# Fitting a nanobody to a helix of an HTH HARE-type domain

An alanine lies exposed on a helix, its small methyl group surrounded by acidic neighbors. It marks the middle of the site on our target, an HTH HARE-type domain-containing protein from Actinomycetes.

Target sequence: MAERRRPGAVRDSILRAYDAQKKGSELTVAEIRDAVSADLGEDVPSSSVRSYLNINTPDKFIRTARGTYRLVRR

Starting nanobody: QVQLVESGGGLVQPGGSLRLSCAASGFTIDDYVMIWVRQAPGKGPEWIAYIVGKIPGIRDDSTKGRFTISRDNAKNTLYLQMTSLKPEDTALYYCARFNPGRGRIDYRGPGTQVTVSS

The two are predicted to dock like this:
Amino acid sequence: MAERRRPGAVRDSILRAYDAQKKGSELTVAEIRDAVSADLGEDVPSSSVRSYLNINTPDKFIRTARGTYRLVRR
Amino acid sequence: QVQLVESGGGLVQPGGSLRLSCAASGFTIDDYVMIWVRQAPGKGPEWIAYIVGKIPGIRDDSTKGRFTISRDNAKNTLYLQMTSLKPEDTALYYCARFNPGRGRIDYRGPGTQVTVSS
Repeated sequence: MAERRRPGAVRDSILRAYDAQKKGSELTVAEIRDAVSADLGEDVPSSSVRSYLNINTPDKFIRTARGTYRLVRR
Repeated sequence: QVQLVESGGGLVQPGGSLRLSCAASGFTIDDYVMIWVRQAPGKGPEWIAYIVGKIPGIRDDSTKGRFTISRDNAKNTLYLQMTSLKPEDTALYYCARFNPGRGRIDYRGPGTQVTVSS
């Protein structure tokens, strides 16, 4: 199983997805998962994306609706 | 029937620009993850760009800042705008439909050749 990717690869890919958007953009777990999977060229389960987002809410993300997150930027 | 047909390749001098097109039929490109891949002779395929909804991305650092992926949903067509072309960009370029749930390409086109030479 190819679940042993580089440490932080999913995190970095999620952050790249937000970097492609305007400040304050809201992305759904589904949008992020598809972008991350394309970015890494592999199946990245939505659970991996959801876990990262939830663990880092509210520190790095704000949940703006069910399954929708905004990145906290200064 | 799903079809992807690329066009816009050719011979260009270093520093030149090209816009590649990928006309899709049999499905709506806005509903899927679309990618551009290039392959030079004797080398493995290189995933260079993807687009997911409103989220574009460049996977290949050597083309970052020079290549831009986009699409026109009304024409069901994917684009790759290439600028500041270098001899190392010489390759067969093809578009593909990526399946994120399986982590692999579902369909690809036959490709369009880009040759960058003096």

Every structure and outcome here is a prediction, with no affinity measurement behind it. Numbering is sequential along each chain and follows no antibody scheme.

That alanine is the target's Ala35, covered by Tyr50, Val52 and Ile55 from the nanobody's CDR2 loop. Nearby, Phe98 and Pro100 of CDR3 and the framework's Trp47 meet the same helix. Each round mutates the incumbent, the best design so far.

## Where CDR2 and CDR3 meet the helix

Round 1 changes Arg59 to Gly, and predicted binding is reduced. The arginine rests against target Asp39 and hydrogen-bonds to its backbone. Glycine has no side chain to offer, and the variant cannot be placed reliably on the target, so lost contact is only an inferred cause.

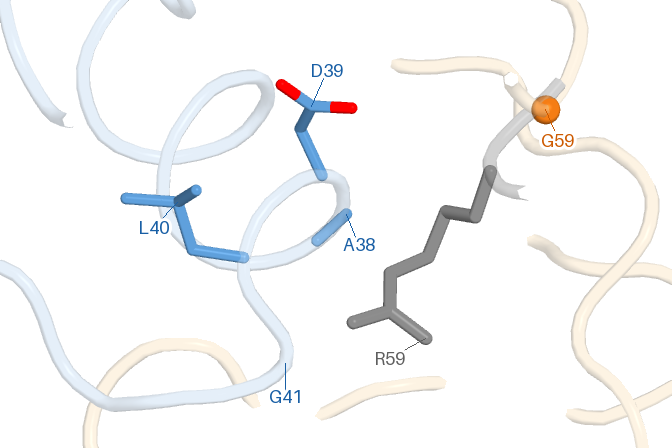
Arg59 to Gly near target Asp39 and Leu40, with the old side chain gray, the new residue orange and target residues blue. Each close-up shows one of several predicted models, with close polar atoms joined by dashes; only those that persist from model to model count as bonds in the text.

In round 2, Pro100 to Phe comes out behind in the prediction. Proline sits against target Asp34, while phenylalanine yields no dependable pose. The swap adds bulk and frees the backbone, either of which could unsettle CDR3.

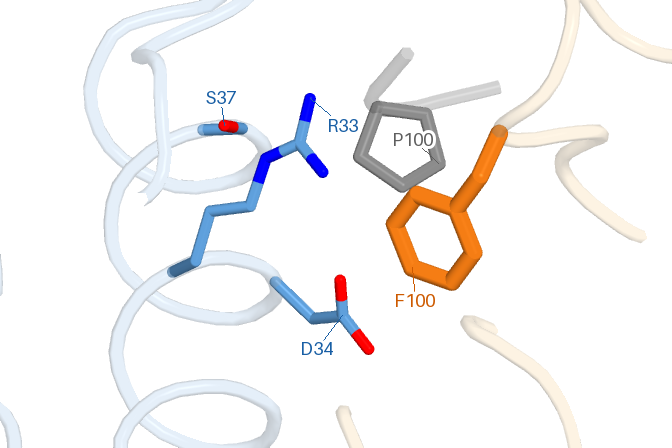
Pro100 to Phe beside target Arg33, Asp34 and Ser37.

Val52 to Met, in round 3, is far inferior by the score. Valine nestles against target Asp34 and Ala35. The variant's placement is uncertain, but methionine may be too long for a spot so near the helix.

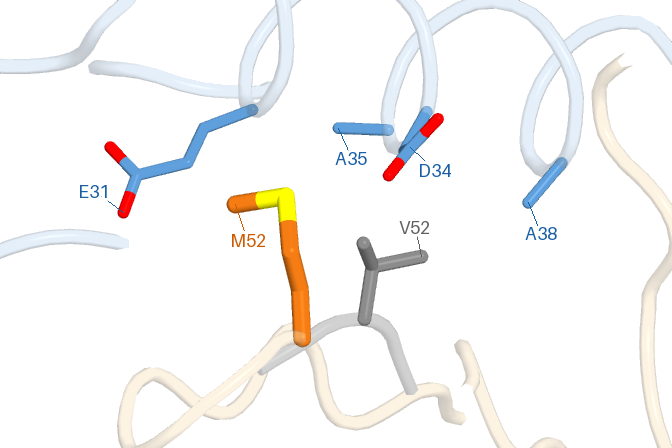
Val52 to Met opposite target Asp34 and Ala35.

Round 4 tries Val52 to Tyr, and predicted binding is greatly reduced. No convincing complex emerges. A large, rigid ring probably cannot fit where valine meets the target's Asp34 and Ala35.

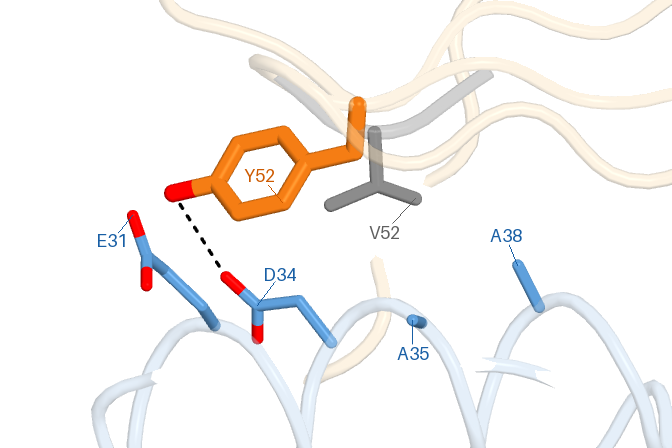
Val52 to Tyr with target Glu31, Asp34, Ala35 and Ala38.

Phe98 to Gln is computed to be unfavorable in round 5. The phenyl ring covers target Ser37, Ala38 and Gly41, small residues that leave the helix end accessible to a flat side chain. Glutamine, whose position is unresolved, likely makes a poorer cover because it is polar and flexible.

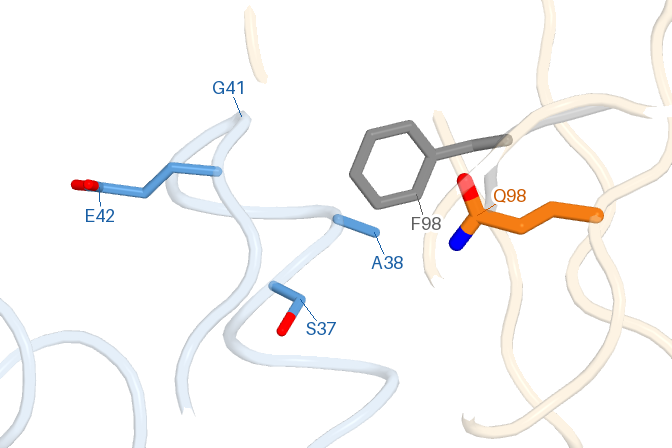
Phe98 to Gln near target Ser37, Ala38 and Gly41.

With Val52 to Glu, round 6 falls far behind in the prediction. Valine's packing gives way to an uncertain pose. Besides being longer, glutamate would bring negative charge toward the target's Glu31 and Asp34, which may compound a poor fit.

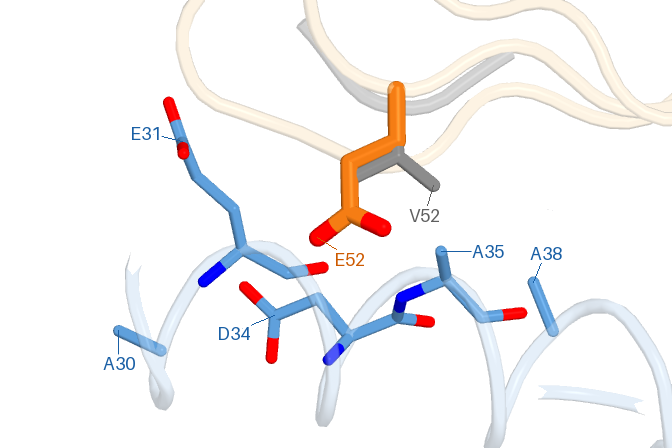
Val52 to Glu, overlaid on the incumbent's pose, near target Glu31, Asp34 and Ala35.

Round 7 takes Tyr50 to Arg, which is computed to be strongly unfavorable. Tyrosine lies across target Ala35, Ala38 and Asp39 and hydrogen-bonds to that aspartate. Arginine complements the acid's charge but produces no trustworthy pose, suggesting that charge cannot replace the ring's fit over the alanines.

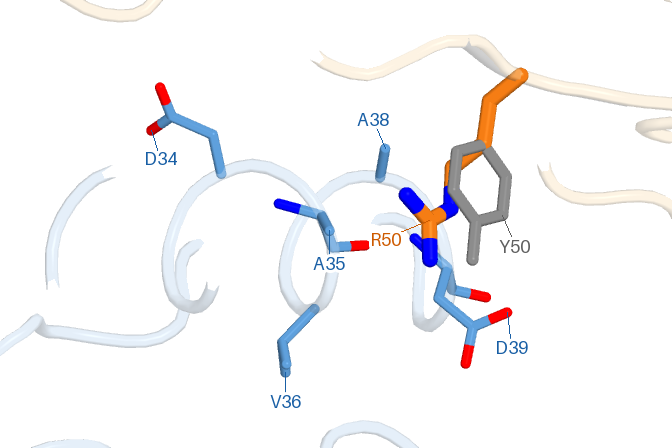
Tyr50 to Arg, overlaid on the incumbent's pose, beside target Ala35, Ala38 and Asp39.

Pro100 to Arg reduces predicted binding in round 8. Arginine could in principle pair with proline's partner, target Asp34, but no reliable structure supports this. A compact, constrained residue may simply suit this spot.

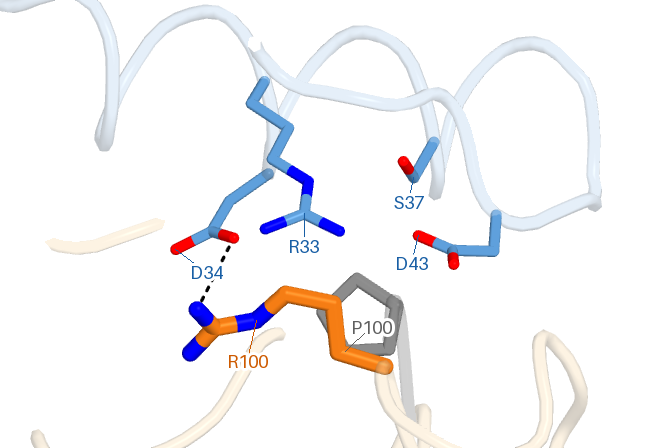
Pro100 to Arg with target Arg33, Asp34, Ser37 and Asp43.

In round 9, Ile55 to Phe is inferior by the score. Isoleucine tucks among target Ala17, Leu27, Glu31 and Ala35, a largely nonpolar patch. The ring's contacts are undetermined, though it plausibly fits less well than a branched aliphatic chain.

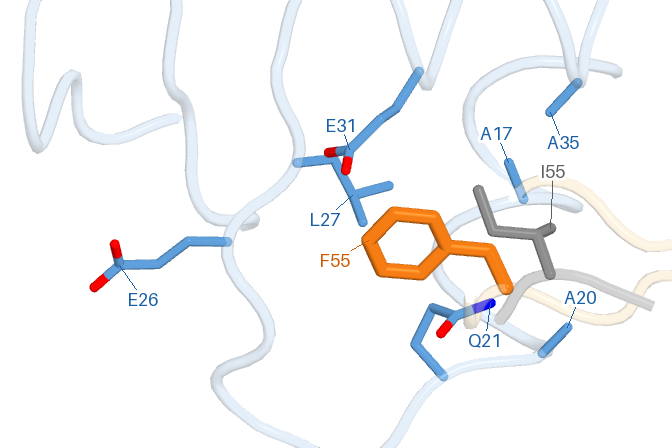
Ile55 to Phe among target Ala17, Leu27, Glu31 and Ala35.

Round 10 combines Val52 to Phe with Pro100 to Phe, and predicted binding is sharply reduced. Both original residues touch target Asp34, and the double mutant has no clear docking position. Crowding is plausible, though the first mutation is never tested alone.

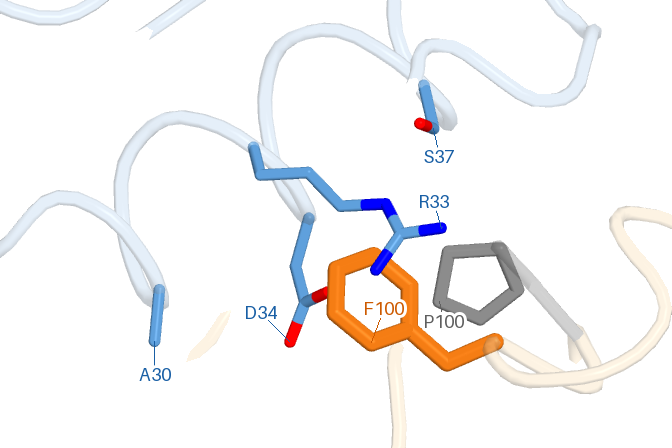
Pro100 to Phe, overlaid on the incumbent's pose, near target Arg33 and Asp34.

Val33 to Asn and Tyr50 to His together leave round 11 far behind in the prediction. Val33, in CDR1, only grazes target Asp34 and Ala38, whereas Tyr50 lies firmly on the helix. Both replacements sacrifice nonpolar surface, but with no settled pose or separate tests, neither can take the blame. The starting design remains the incumbent.

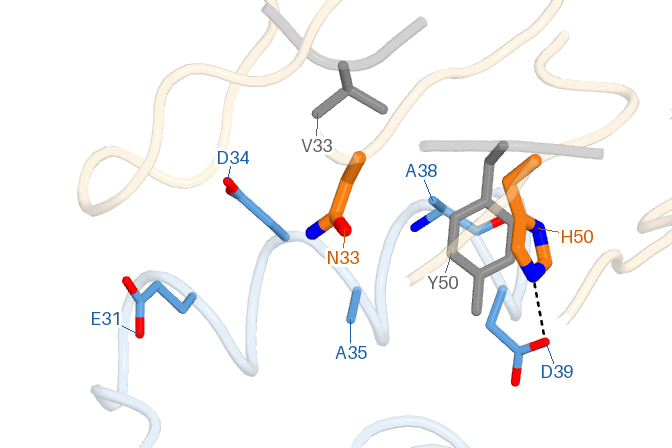
Tyr50 to His and Val33 to Asn facing target Asp34, Ala35, Ala38 and Asp39.

## The patch around target Leu27

Round 12 pairs Ile55 to Leu with Pro56 to Ala, and predicted binding is improved. Leucine keeps the contacts with target Leu27, Glu31 and Ala35 while trading Ala17 for Gln21. Alanine brushes target Ala20, as proline does, and also Gln21.

Elsewhere, the nanobody's Lys54 gains a hydrogen bond to the backbone of target Glu26, and its Tyr50 loses the one to target Asp39. The loop may be settling differently, though neither mutation can be credited alone. Both are carried forward.

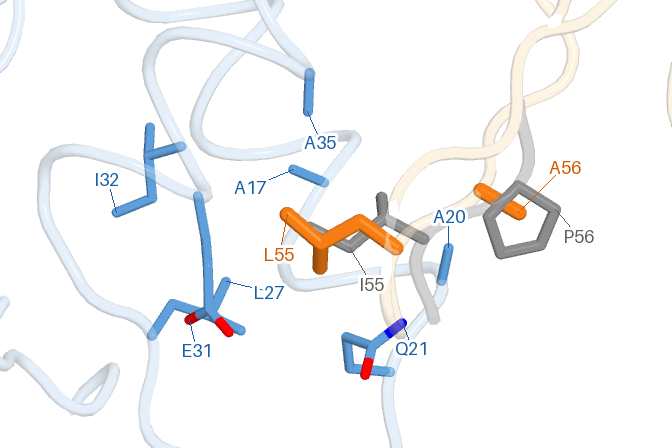
Ile55 to Leu and Pro56 to Ala near target Ala20, Gln21, Leu27 and Ala35.

Leu55 to Trp, in round 13, is computed to be highly unfavorable. Leucine's seat among target Gln21, Leu27, Glu31 and Ala35 gives way to no credible arrangement. Together with the phenylalanine result, this suggests limited room for aromatic rings.

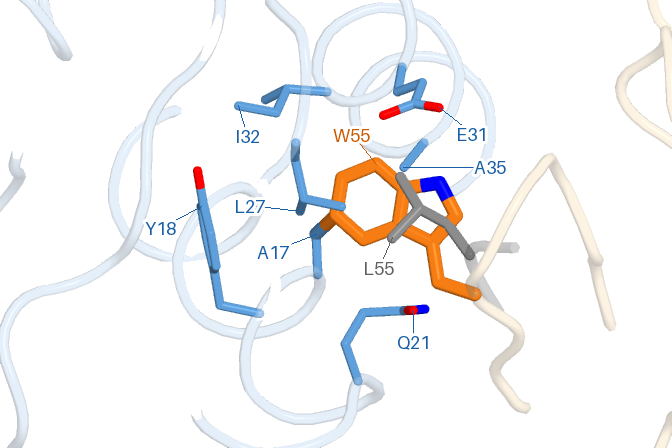
Leu55 to Trp among target Gln21, Leu27, Glu31 and Ala35.

## The periphery and the helix end

Round 14 changes the nanobody's Asp31 to Ser and comes out ahead in the prediction. Neither residue touches the target consistently, so contacts do not explain the gain. Removing negative charge when facing an acidic site is one possible reason. Ser31 joins the incumbent.

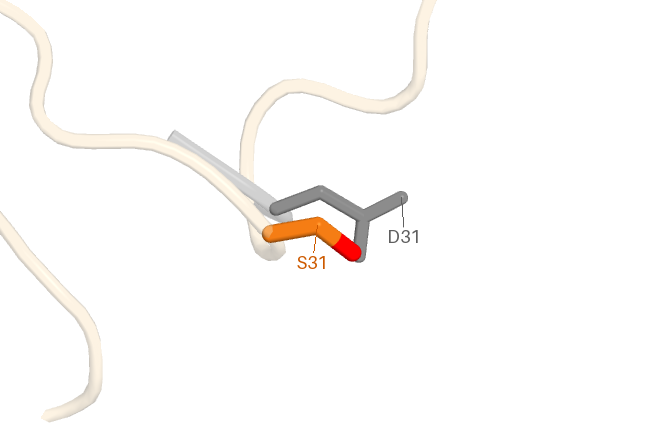
The nanobody's Asp31 to Ser, with no target residue near enough to draw.

In round 15, Pro100 to Asn plus Arg102 to Asn is much inferior by the score. Proline presses on target Asp34 and arginine skims target Asp43, while the variant cannot be positioned with confidence. Lost loop rigidity, lost positive charge or both could be responsible.

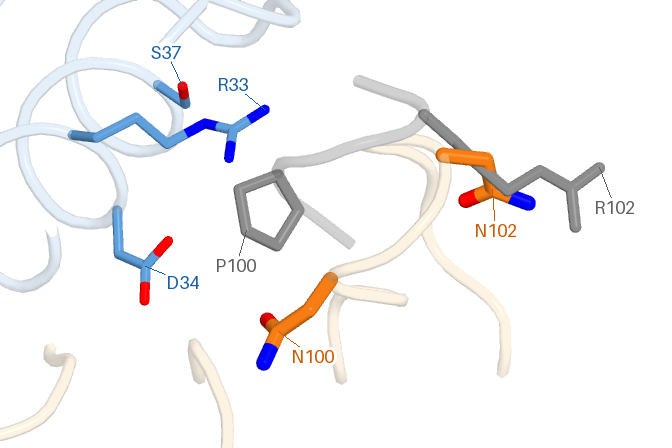
Pro100 to Asn and Arg102 to Asn, overlaid on the incumbent's pose, with target Arg33, Asp34 and Ser37.

Arg59 to Ile improves predicted binding in round 16. In this incumbent, arginine only lightly touches target Asp39 and Leu40, whereas isoleucine packs against Asp39. The gain comes despite a lost hydrogen bond between the nanobody's Trp47 and the backbone of target Ala38. Read alongside the glycine result, it suggests that packing here matters more than charge. Ile59 is kept.

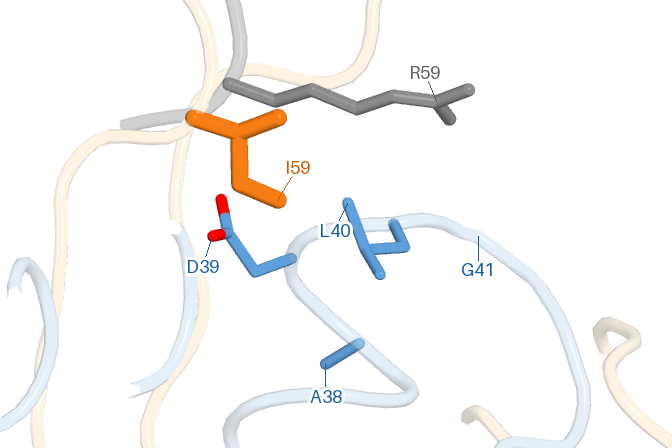
Arg59 to Ile beside target Ala38, Asp39 and Leu40.

Round 17 brings Ile58 to Val with Phe98 to His, and predicted binding is greatly reduced. Ile58 has only a glancing contact with target Asp39, while Phe98 covers target Ser37, Ala38 and Gly41. No reliable pose results. A smaller, more polar ring would echo round 5, but the two mutations' effects cannot be separated.

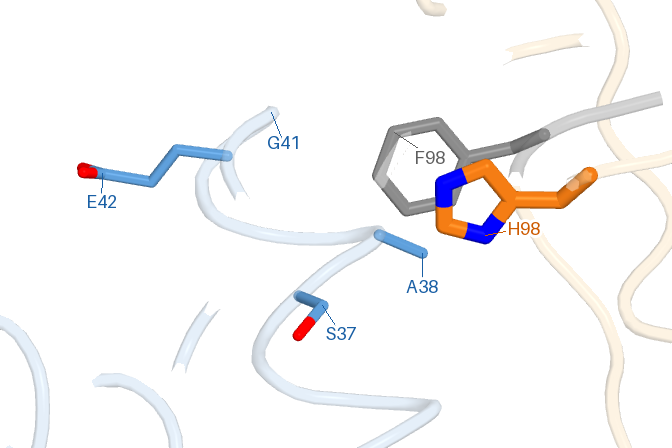
Phe98 to His near target Ser37, Ala38 and Gly41.

## The whole interface

The best design is the one from round 16, carrying Asp31 to Ser, Ile55 to Leu, Pro56 to Ala and Arg59 to Ile. It comes out far ahead of the start in the prediction, with a confidently modelled interface.

Final nanobody: QVQLVESGGGLVQPGGSLRLSCAASGFTIDSYVMIWVRQAPGKGPEWIAYIVGKLAGIIDDSTKGRFTISRDNAKNTLYLQMTSLKPEDTALYYCARFNPGRGRIDYRGPGTQVTVSS

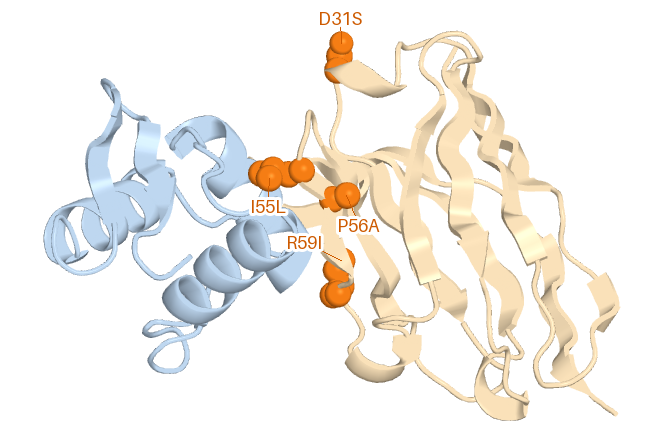
The final complex, with the target pale blue, the nanobody pale orange and side chains that differ from the start as orange spheres.

The predictions favor a closely fitted, largely nonpolar surface over this acidic helix. Aromatic rings cover its small residues, with the nanobody's Tyr50 over target Ala35 and Ala38 and its Phe98 and Trp47 around target Gly41. Compact residues suit the approach to target Asp34, where the nanobody places Val33, Val52 and Pro100.

At the edges, the predictions prefer branched aliphatic side chains: Leu55, accompanied by Ala56, against the target's Leu27 patch, and Ile59 against target Asp39. The nanobody's Lys54 adds a hydrogen bond to the backbone of target Glu26, and serine is preferred to aspartate at nanobody position 31.

On the nanobody, the predictions argue against larger residues at 52, aromatics at 55, polar replacements at 98, glycine at 59, and giving up Tyr50 or Pro100 for an arginine merely because a target acid lies nearby.